Designing an antibody Fv against a CheX-like protein

The target is a chemotaxis phosphatase CheX-like domain-containing protein from an unclassified Helicobacter. Its site is mostly helical, with adjoining loops, and mixes hydrophobic side chains with polar and acidic ones.

The target sequence, possibly a single domain: MEILQKALLCAIKDTLNVSMIEDKIPLKRAFVSKIRLDSRTFYIATNKALLLKFALDFLNEENPSNDTLIDISKEMANIAIGKAKVLYEESGIVLKLGIPEFIGNKIINNYNKCIGYKSQNMRCSIYEI

The starting antibody: VH: QVQLKESGPGLVAPSQSLSITCTVSGFSLNSPVINWVRQPPGKGLEWLGMIYANGNTSYNSALKSRLSISKDNSKSQVFLKMNSLHTDDTARYYCARRKSWGLAYWGQGTTLTVSS VL: DIQMTQSPASLSASVGETVTITCRASGNIEKRLAWYQQKQGKSPQLLVYYASKLKDGVPSRFSGSGSGTQYSLKINSLQPEDFGSYYCQHSSFFGATFGGGTKLEIK

In silico complex, binder last:
Amino acid sequence: MEILQKALLCAIKDTLNVSMIEDKIPLKRAFVSKIRLDSRTFYIATNKALLLKFALDFLNEENPSNDTLIDISKEMANIAIGKAKVLYEESGIVLKLGIPEFIGNKIINNYNKCIGYKSQNMRCSIYEI
Amino acid sequence: QVQLKESGPGLVAPSQSLSITCTVSGFSLNSPVINWVRQPPGKGLEWLGMIYANGNTSYNSALKSRLSISKDNSKSQVFLKMNSLHTDDTARYYCARRKSWGLAYWGQGTTLTVSS
Amino acid sequence: DIQMTQSPASLSASVGETVTITCRASGNIEKRLAWYQQKQGKSPQLLVYYASKLKDGVPSRFSGSGSGTQYSLKINSLQPEDFGSYYCQHSSFFGATFGGGTKLEIK
């Protein structure tokens, strides 16, 4: 079971009025933030449409700067890892978390696992490297 | 002209329930996140919870079992309810609207006294 | 949950001095930290968000800085209207936590 998938979908559902469904089509260019969970590395990719929805609905910003979009991308990664940490600690497992790092607006071609989600034109994906 | 105004009962007995209303104007509740914050006399600020545009809520974990936040978008009102009141719940209660990563708009607050 | 430790709890300074108030987070909060000023009998007012961004209309003598777990609010050339209480706040998509506050008294 992918705890990060559940955490990301819950964050989107809880903070936005958006229900995401699985998307088999690879996400193209997106804002990508990297996080580390002990020795494992994950990329959280979110497209601009989804970031703009967060900016409007949560931050009340209709015309967010690029820096704001980057910050939302990093917070999405941080939320996913934070929920995973809580679940593992309830099981007695302590995880070392890395600081989220924005690594660019790009396409991800080299990864071990990927799962994607969409609602209309809003899309996100989780990659394990 | 973003404005928020809290109204509540003023004085409530212990073990009873609190209901405070935040009435907003100058914006629609369809979009912004509204937060509740309290401040006991002579003490600091304590975040209580928030209600998202979609009506979902998040609460201070220490108080979650006693709190309920709801809203009525057509009446421009957000409601804070708290059960099983204690004298320690005596405080000034504020509603506030998020802008960016801060609470940019605050009501004047309303005082609740919990006393026998 | 993130805990915020704010220091000092109280501070006295003269007009024209520079003061610094600090907040330490119990974990990395990625600059999602705001600073508020609260004058006696008034609602809090936002000064700084995202650690270092000044809200419109706030005097430039206020500045925020920090990253990771350590954050500061600096007030240069203290003015009489700056006395009151100051609070830091971490926020995220799921919640918020205030620091314990700093009471700033002007000598």

Antibody residues are marked VH or VL, and numbering runs sequentially along each chain. Every structure and every verdict on binding here is computed rather than measured. Each variant is compared with the reference, the best design up to that point.

1. VL Ala96Gly changes a residue with no steady hold on the target. Does this variant bind less well than the starting design? No, it is predicted to bind about as well, and the reference stays. Glycine makes no lasting contact either, though the VL Phe93 backbone gains a hydrogen bond to target Glu75. The methyl group seems dispensable.

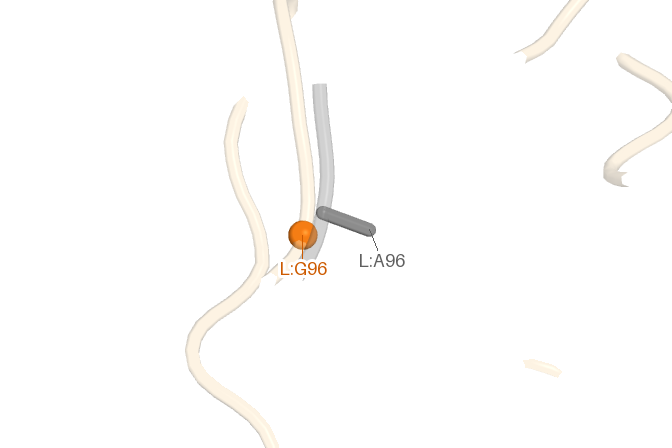
VL Ala96Gly, with the old side chain gray and the new orange; target residues, blue in close-ups, are too distant to appear. Throughout, dashed lines are the polar contacts of just the one model drawn; a bond that most other predictions lack is treated as absent in the text.

2. VH Pro32 grazes target Asp57, VH Trp101 rests against target Phe58, Leu59 and Asp71 and hydrogen-bonds to the last, and VL Leu33 has no stable contact. Do VH Pro32Gly, VH Trp101Phe and VL Leu33Val together strengthen, weaken or preserve binding? They strengthen it, by this estimate, and the variant becomes the reference. VH Gly32 brushes target Asn60, the smaller VH Phe101 keeps only target Leu59, and VH Arg98 gains a hydrogen bond to the target's Phe58 backbone. The loops may settle better, but no single substitution can be credited.

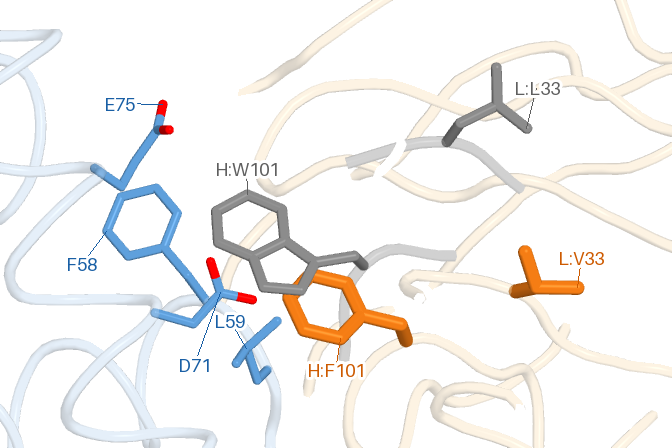
VH Trp101Phe and VL Leu33Val, with target Phe58, Leu59, Asp71 and Glu75.

3. How would you rate VH Asn30Thr, VH Ala104Asp, VL Lys31Asn and VL Ser92Gly, all at positions without steady target contact? Beneficial, the prediction says, and all four are carried forward. The new residues also stay off the target, but VH Ala53 now packs against target Asp57, and target Asn60 trades VH Ser31 and Val33 for VH Arg98 and Lys99. The effect is probably indirect, through loop shape.

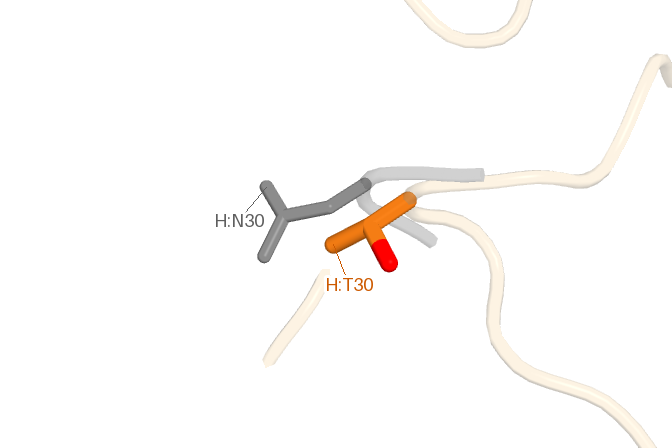
VH Asn30Thr, with no target residue near enough to draw.

4. VH Ala53 and Asn54 hydrogen-bond to the target backbone at Asp57 and Thr15 respectively, VL Tyr50 to target Asp67 and Asp71, and VL Lys53 to target Ser65. Do VH Ala53Ser, VH Asn54Gly, VL Tyr50Phe and VL Lys53Arg improve recognition? No, predicted recognition worsens greatly. VL Arg53 adds a salt bridge to target Asp67, but VH Gly54 loses contact and VL Phe50 only skims target Asp71. Removing the amide and hydroxyl may cost more than the bridge repays.

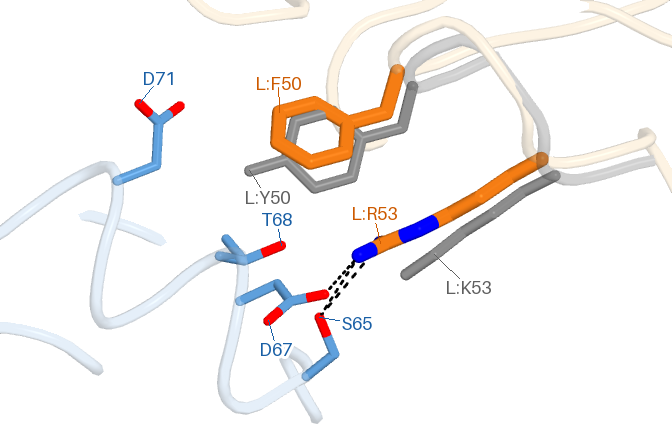
VL Tyr50Phe and Lys53Arg, with target Ser65, Asp67, Thr68 and Asp71.

5. VL Tyr50 bonds to target Asp67 and Asp71, while VL Phe93 and Phe94 cover a patch including target Phe54, Phe58, Leu59, Ile72 and Ile79. Does a variant with VL Tyr50Ile, Phe93His and Phe94Pro bind less well? Yes, far less well in the prediction. No reliable pose emerges, so lost hydrophobic cover is only a plausible explanation.

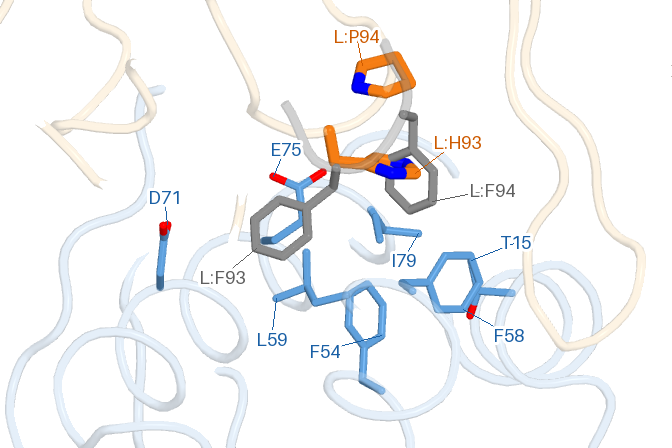
VL Phe93His and Phe94Pro laid onto the reference pose, with target residues including Phe54, Phe58, Leu59 and Ile79.

6. VH Asn56 hydrogen-bonds to the backbone of target Asp14. What is your best estimate for VH Asn56Ser? Predicted binding is preserved, and the reference keeps asparagine. The shorter serine loses the bond and merely grazes target Phe58, suggesting that this bond contributes little.

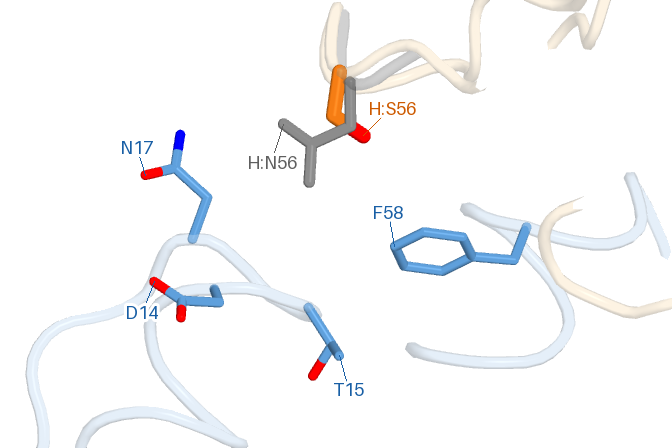
VH Asn56Ser, with target Asp14, Thr15, Asn17 and Phe58.

7. VH Arg98, Ser100 and Phe101 grip the target from Phe58 to Asn60, and VL Arg32 pairs with target Asp71. How do VH Arg98Ile, VH Ser100Trp, VH Phe101Leu and VL Arg32Tyr rate? Very harmful, by the computation. The variant cannot be placed with confidence, though swapping polar side chains for hydrophobic ones could well disrupt this closely fitted VH loop.

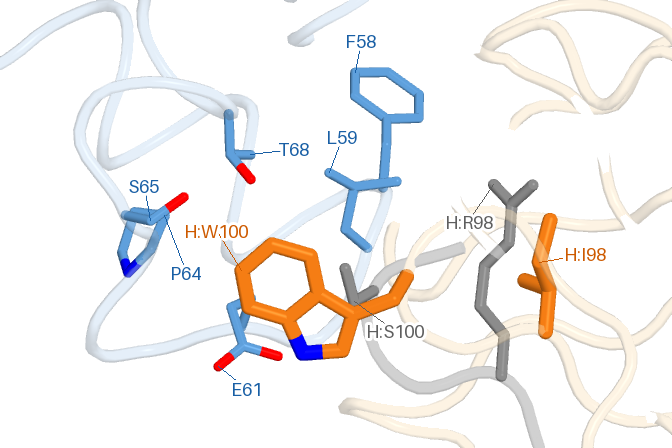
VH Ser100Trp and Arg98Ile, with target residues including Phe58, Leu59 and Glu61.

8. VH Asn54 and Ser100 bond to the target backbone at Thr15 and Leu59 respectively, and VL Tyr50 to target Asp67 and Asp71. Do VH Asn54Met, VH Ser100Ala and VL Tyr50Lys confer better recognition? No, modelled recognition falls sharply. VH Met54 lies against target Asp57 and Phe58, VH Ala100 keeps its backbone bond and adds target Glu61, and VL Lys50 forms a salt bridge with target Asp71. These gains apparently cannot replace the lost hydrogen bonds and ring packing.

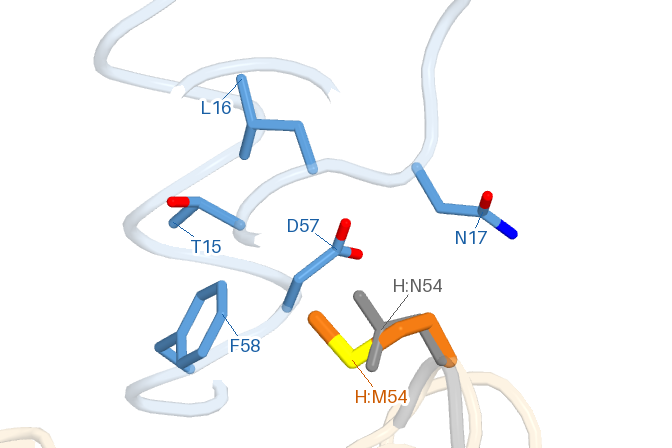
VH Asn54Met, with target Thr15, Leu16, Asn17, Asp57 and Phe58.

9. VH Val33 touches target Phe58, VH Asn54 bonds to target Thr15, VL Lys53 bonds to target Ser65, and VL Phe93 nestles among target Phe54, Leu59 and Ile72. Is binding poorer with VH Val33His, VH Asn54Gln, VL Lys53Leu and VL Phe93Trp? Yes, it is predicted to be much poorer. Three side chains grow, so crowding is possible, but there is no trustworthy pose to check.

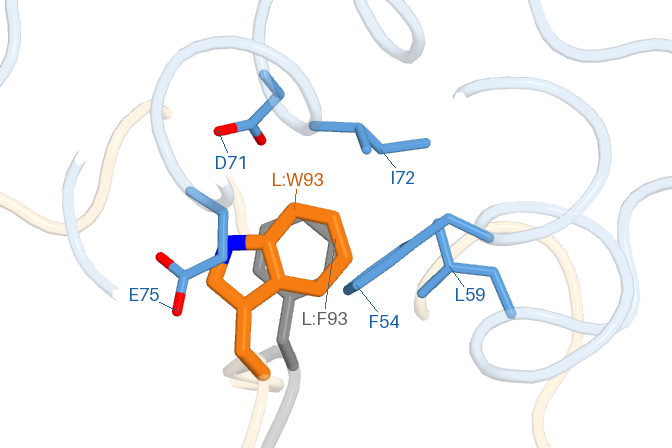
VL Phe93Trp laid onto the reference pose, with target Phe54, Leu59, Asp71, Ile72 and Glu75.

10. VH Val33 meets target Phe58, VH Ala53 meets target Asp57, and VL Tyr50 holds target Asp67 and Asp71. Would VH Val33Asp, VH Ala53Ser and VL Tyr50Pro strengthen, weaken or preserve binding? They weaken it severely, by this estimate. The pose shifts, both VH positions lose contact, and VL Pro50 lands on target Leu59. A carboxylate probably suits target Phe58 poorly, and proline cannot supply tyrosine's hydrogen bonds.

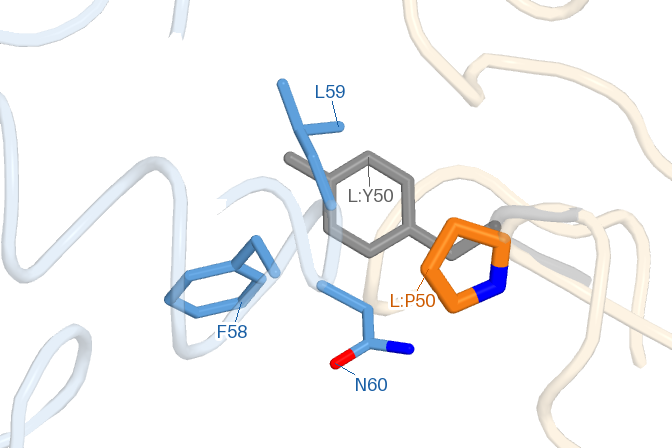
VL Tyr50Pro, with the reference laid onto the new pose beside target Phe58, Leu59 and Asn60.

11. VH Tyr52 leans on target Phe58, VH Ser100 bonds to target Leu59, and VL Phe94 contacts target Phe54, Phe58, Glu75 and Ile79. How would you judge VH Tyr52Trp, VH Ser100Ile and VL Phe94Asp? Strongly harmful, the prediction says. Without a dependable pose the cause is uncertain, but burying aspartate in a hydrophobic patch beside a glutamate should be costly.

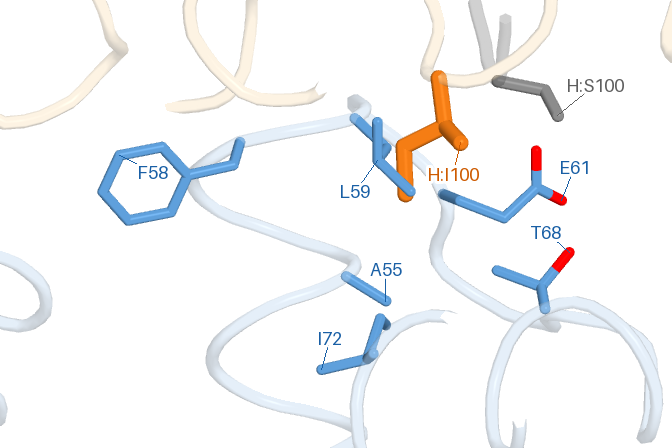
VH Ser100Ile laid onto the reference pose, with target residues including Phe58, Leu59 and Glu61.

12. VL Ser91 has no lasting target contact. Does VL Ser91Leu improve recognition? Yes, predicted recognition improves, and this becomes the reference. Leucine makes no steady contact either, and VH Arg98 loses its bond to target Phe58, so the contacts do not explain the gain. Better packing within the antibody is one possibility.

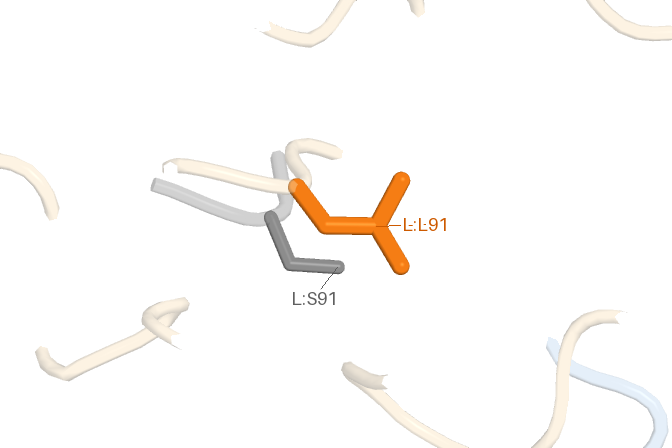
VL Ser91Leu, with no target residue within drawing distance.

13. VH Ser100 bonds to target Leu59, VL Arg32 forms salt bridges with target Asp71 and Glu75, and VL Phe93 touches all three, plus target Phe54 and Ile72. Does a variant with VH Ser100Thr, VL Arg32Asp and VL Phe93Met bind less well? Yes, computed binding is far weaker. VH Thr100 adds a hydrogen bond to target Glu61, but VL Met93 loses target Leu59, and VL Asp32 and Glu30 sit near target Asp71. Repulsion and reduced packing may both contribute.

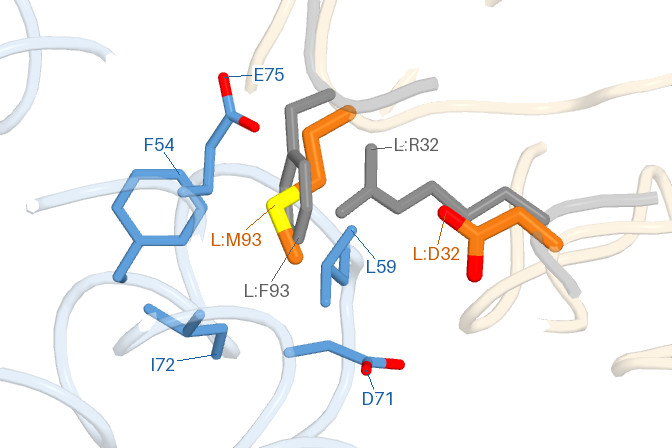
VL Phe93Met and Arg32Asp, with target Phe54, Leu59, Asp71, Ile72 and Glu75.

14. VH Ser31 skims target Leu56 and Asn60, while VH Tyr52, Lys99 and Ser100 engage target Phe58, Asn60 and Leu59 respectively. What do you expect from VH Ser31Val, Tyr52Asp, Lys99Arg and Ser100Gly? Much weaker binding, by this estimate. Most contacts persist, and VH Arg99 forms a salt bridge with target Glu61, though VL Tyr50 leaves target Thr68. Charge against target Phe58, or a loop loosened by glycine, may be responsible.

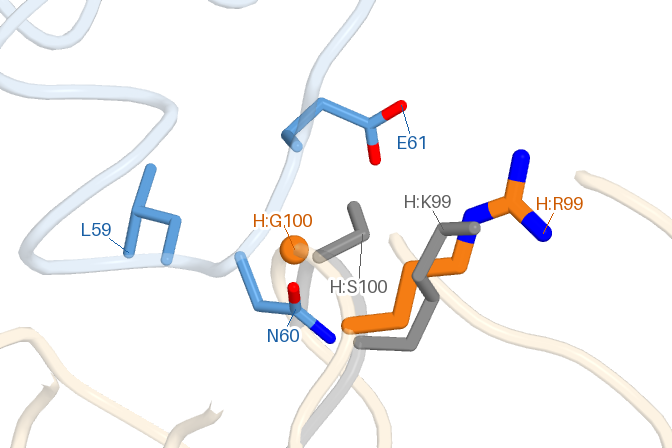
VH Lys99Arg and Ser100Gly, with target Leu59, Asn60 and Glu61.

15. VL Arg32 pairs with target Asp71 and Glu75. Does VL Arg32Ser improve recognition? No, predicted recognition is about the same, and the reference stands. Serine makes no stable contact, and VL Glu30 approaches the like-charged target Asp71. The salt bridges seem to add little overall, perhaps because water competes for these charges.

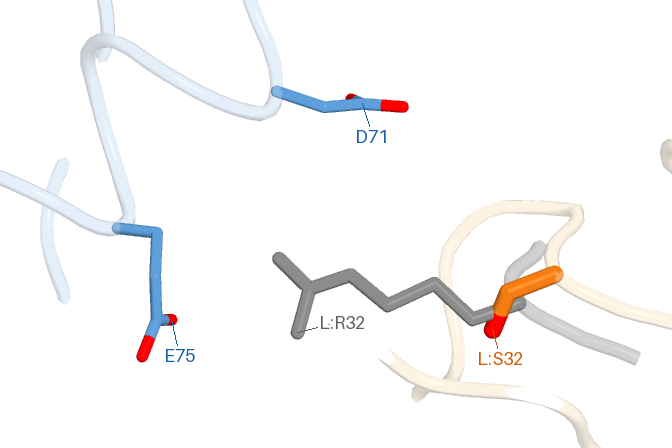
VL Arg32Ser, with target Asp71 and Glu75.

The best design is variant 12, predicted to bind far better than the start, with a confidently modelled interface. It carries VH Asn30Thr, Pro32Gly, Trp101Phe and Ala104Asp, and VL Lys31Asn, Leu33Val, Ser91Leu and Ser92Gly.

Its sequence: VH: QVQLKESGPGLVAPSQSLSITCTVSGFSLTSGVINWVRQPPGKGLEWLGMIYANGNTSYNSALKSRLSISKDNSKSQVFLKMNSLHTDDTARYYCARRKSFGLDYWGQGTTLTVSS VL: DIQMTQSPASLSASVGETVTITCRASGNIENRVAWYQQKQGKSPQLLVYYASKLKDGVPSRFSGSGSGTQYSLKINSLQPEDFGSYYCQHLGFFGATFGGGTKLEIK

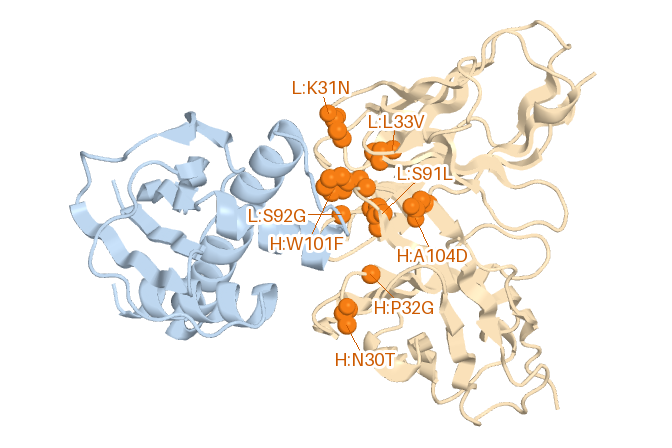
The final complex, with the target pale blue, the antibody pale orange and side chains that differ from the start as orange spheres.

What, then, does this target want? The predictions favor hydrophobic, largely aromatic cover: VL Phe93 and Phe94 over the patch around target Phe54, VH Val33 and Tyr52 on target Phe58, and VH Phe101 on target Leu59. Around that core they favor hydrogen bonds, from VL Tyr50 to target Asp71 and from the compact VH Ala53, Asn54 and Ser100 to the target backbone. Away from direct contact, they favor leucine at VL position 91.

The side chains of VH Asn56 and VL Arg32 appear negotiable, since each tolerates serine. The predictions argue against placing acids by the hydrophobic patch or target Asp71, stripping away the aromatic rings, and adding bulk at VH Ser100, though each of these warnings rests on variants with several substitutions.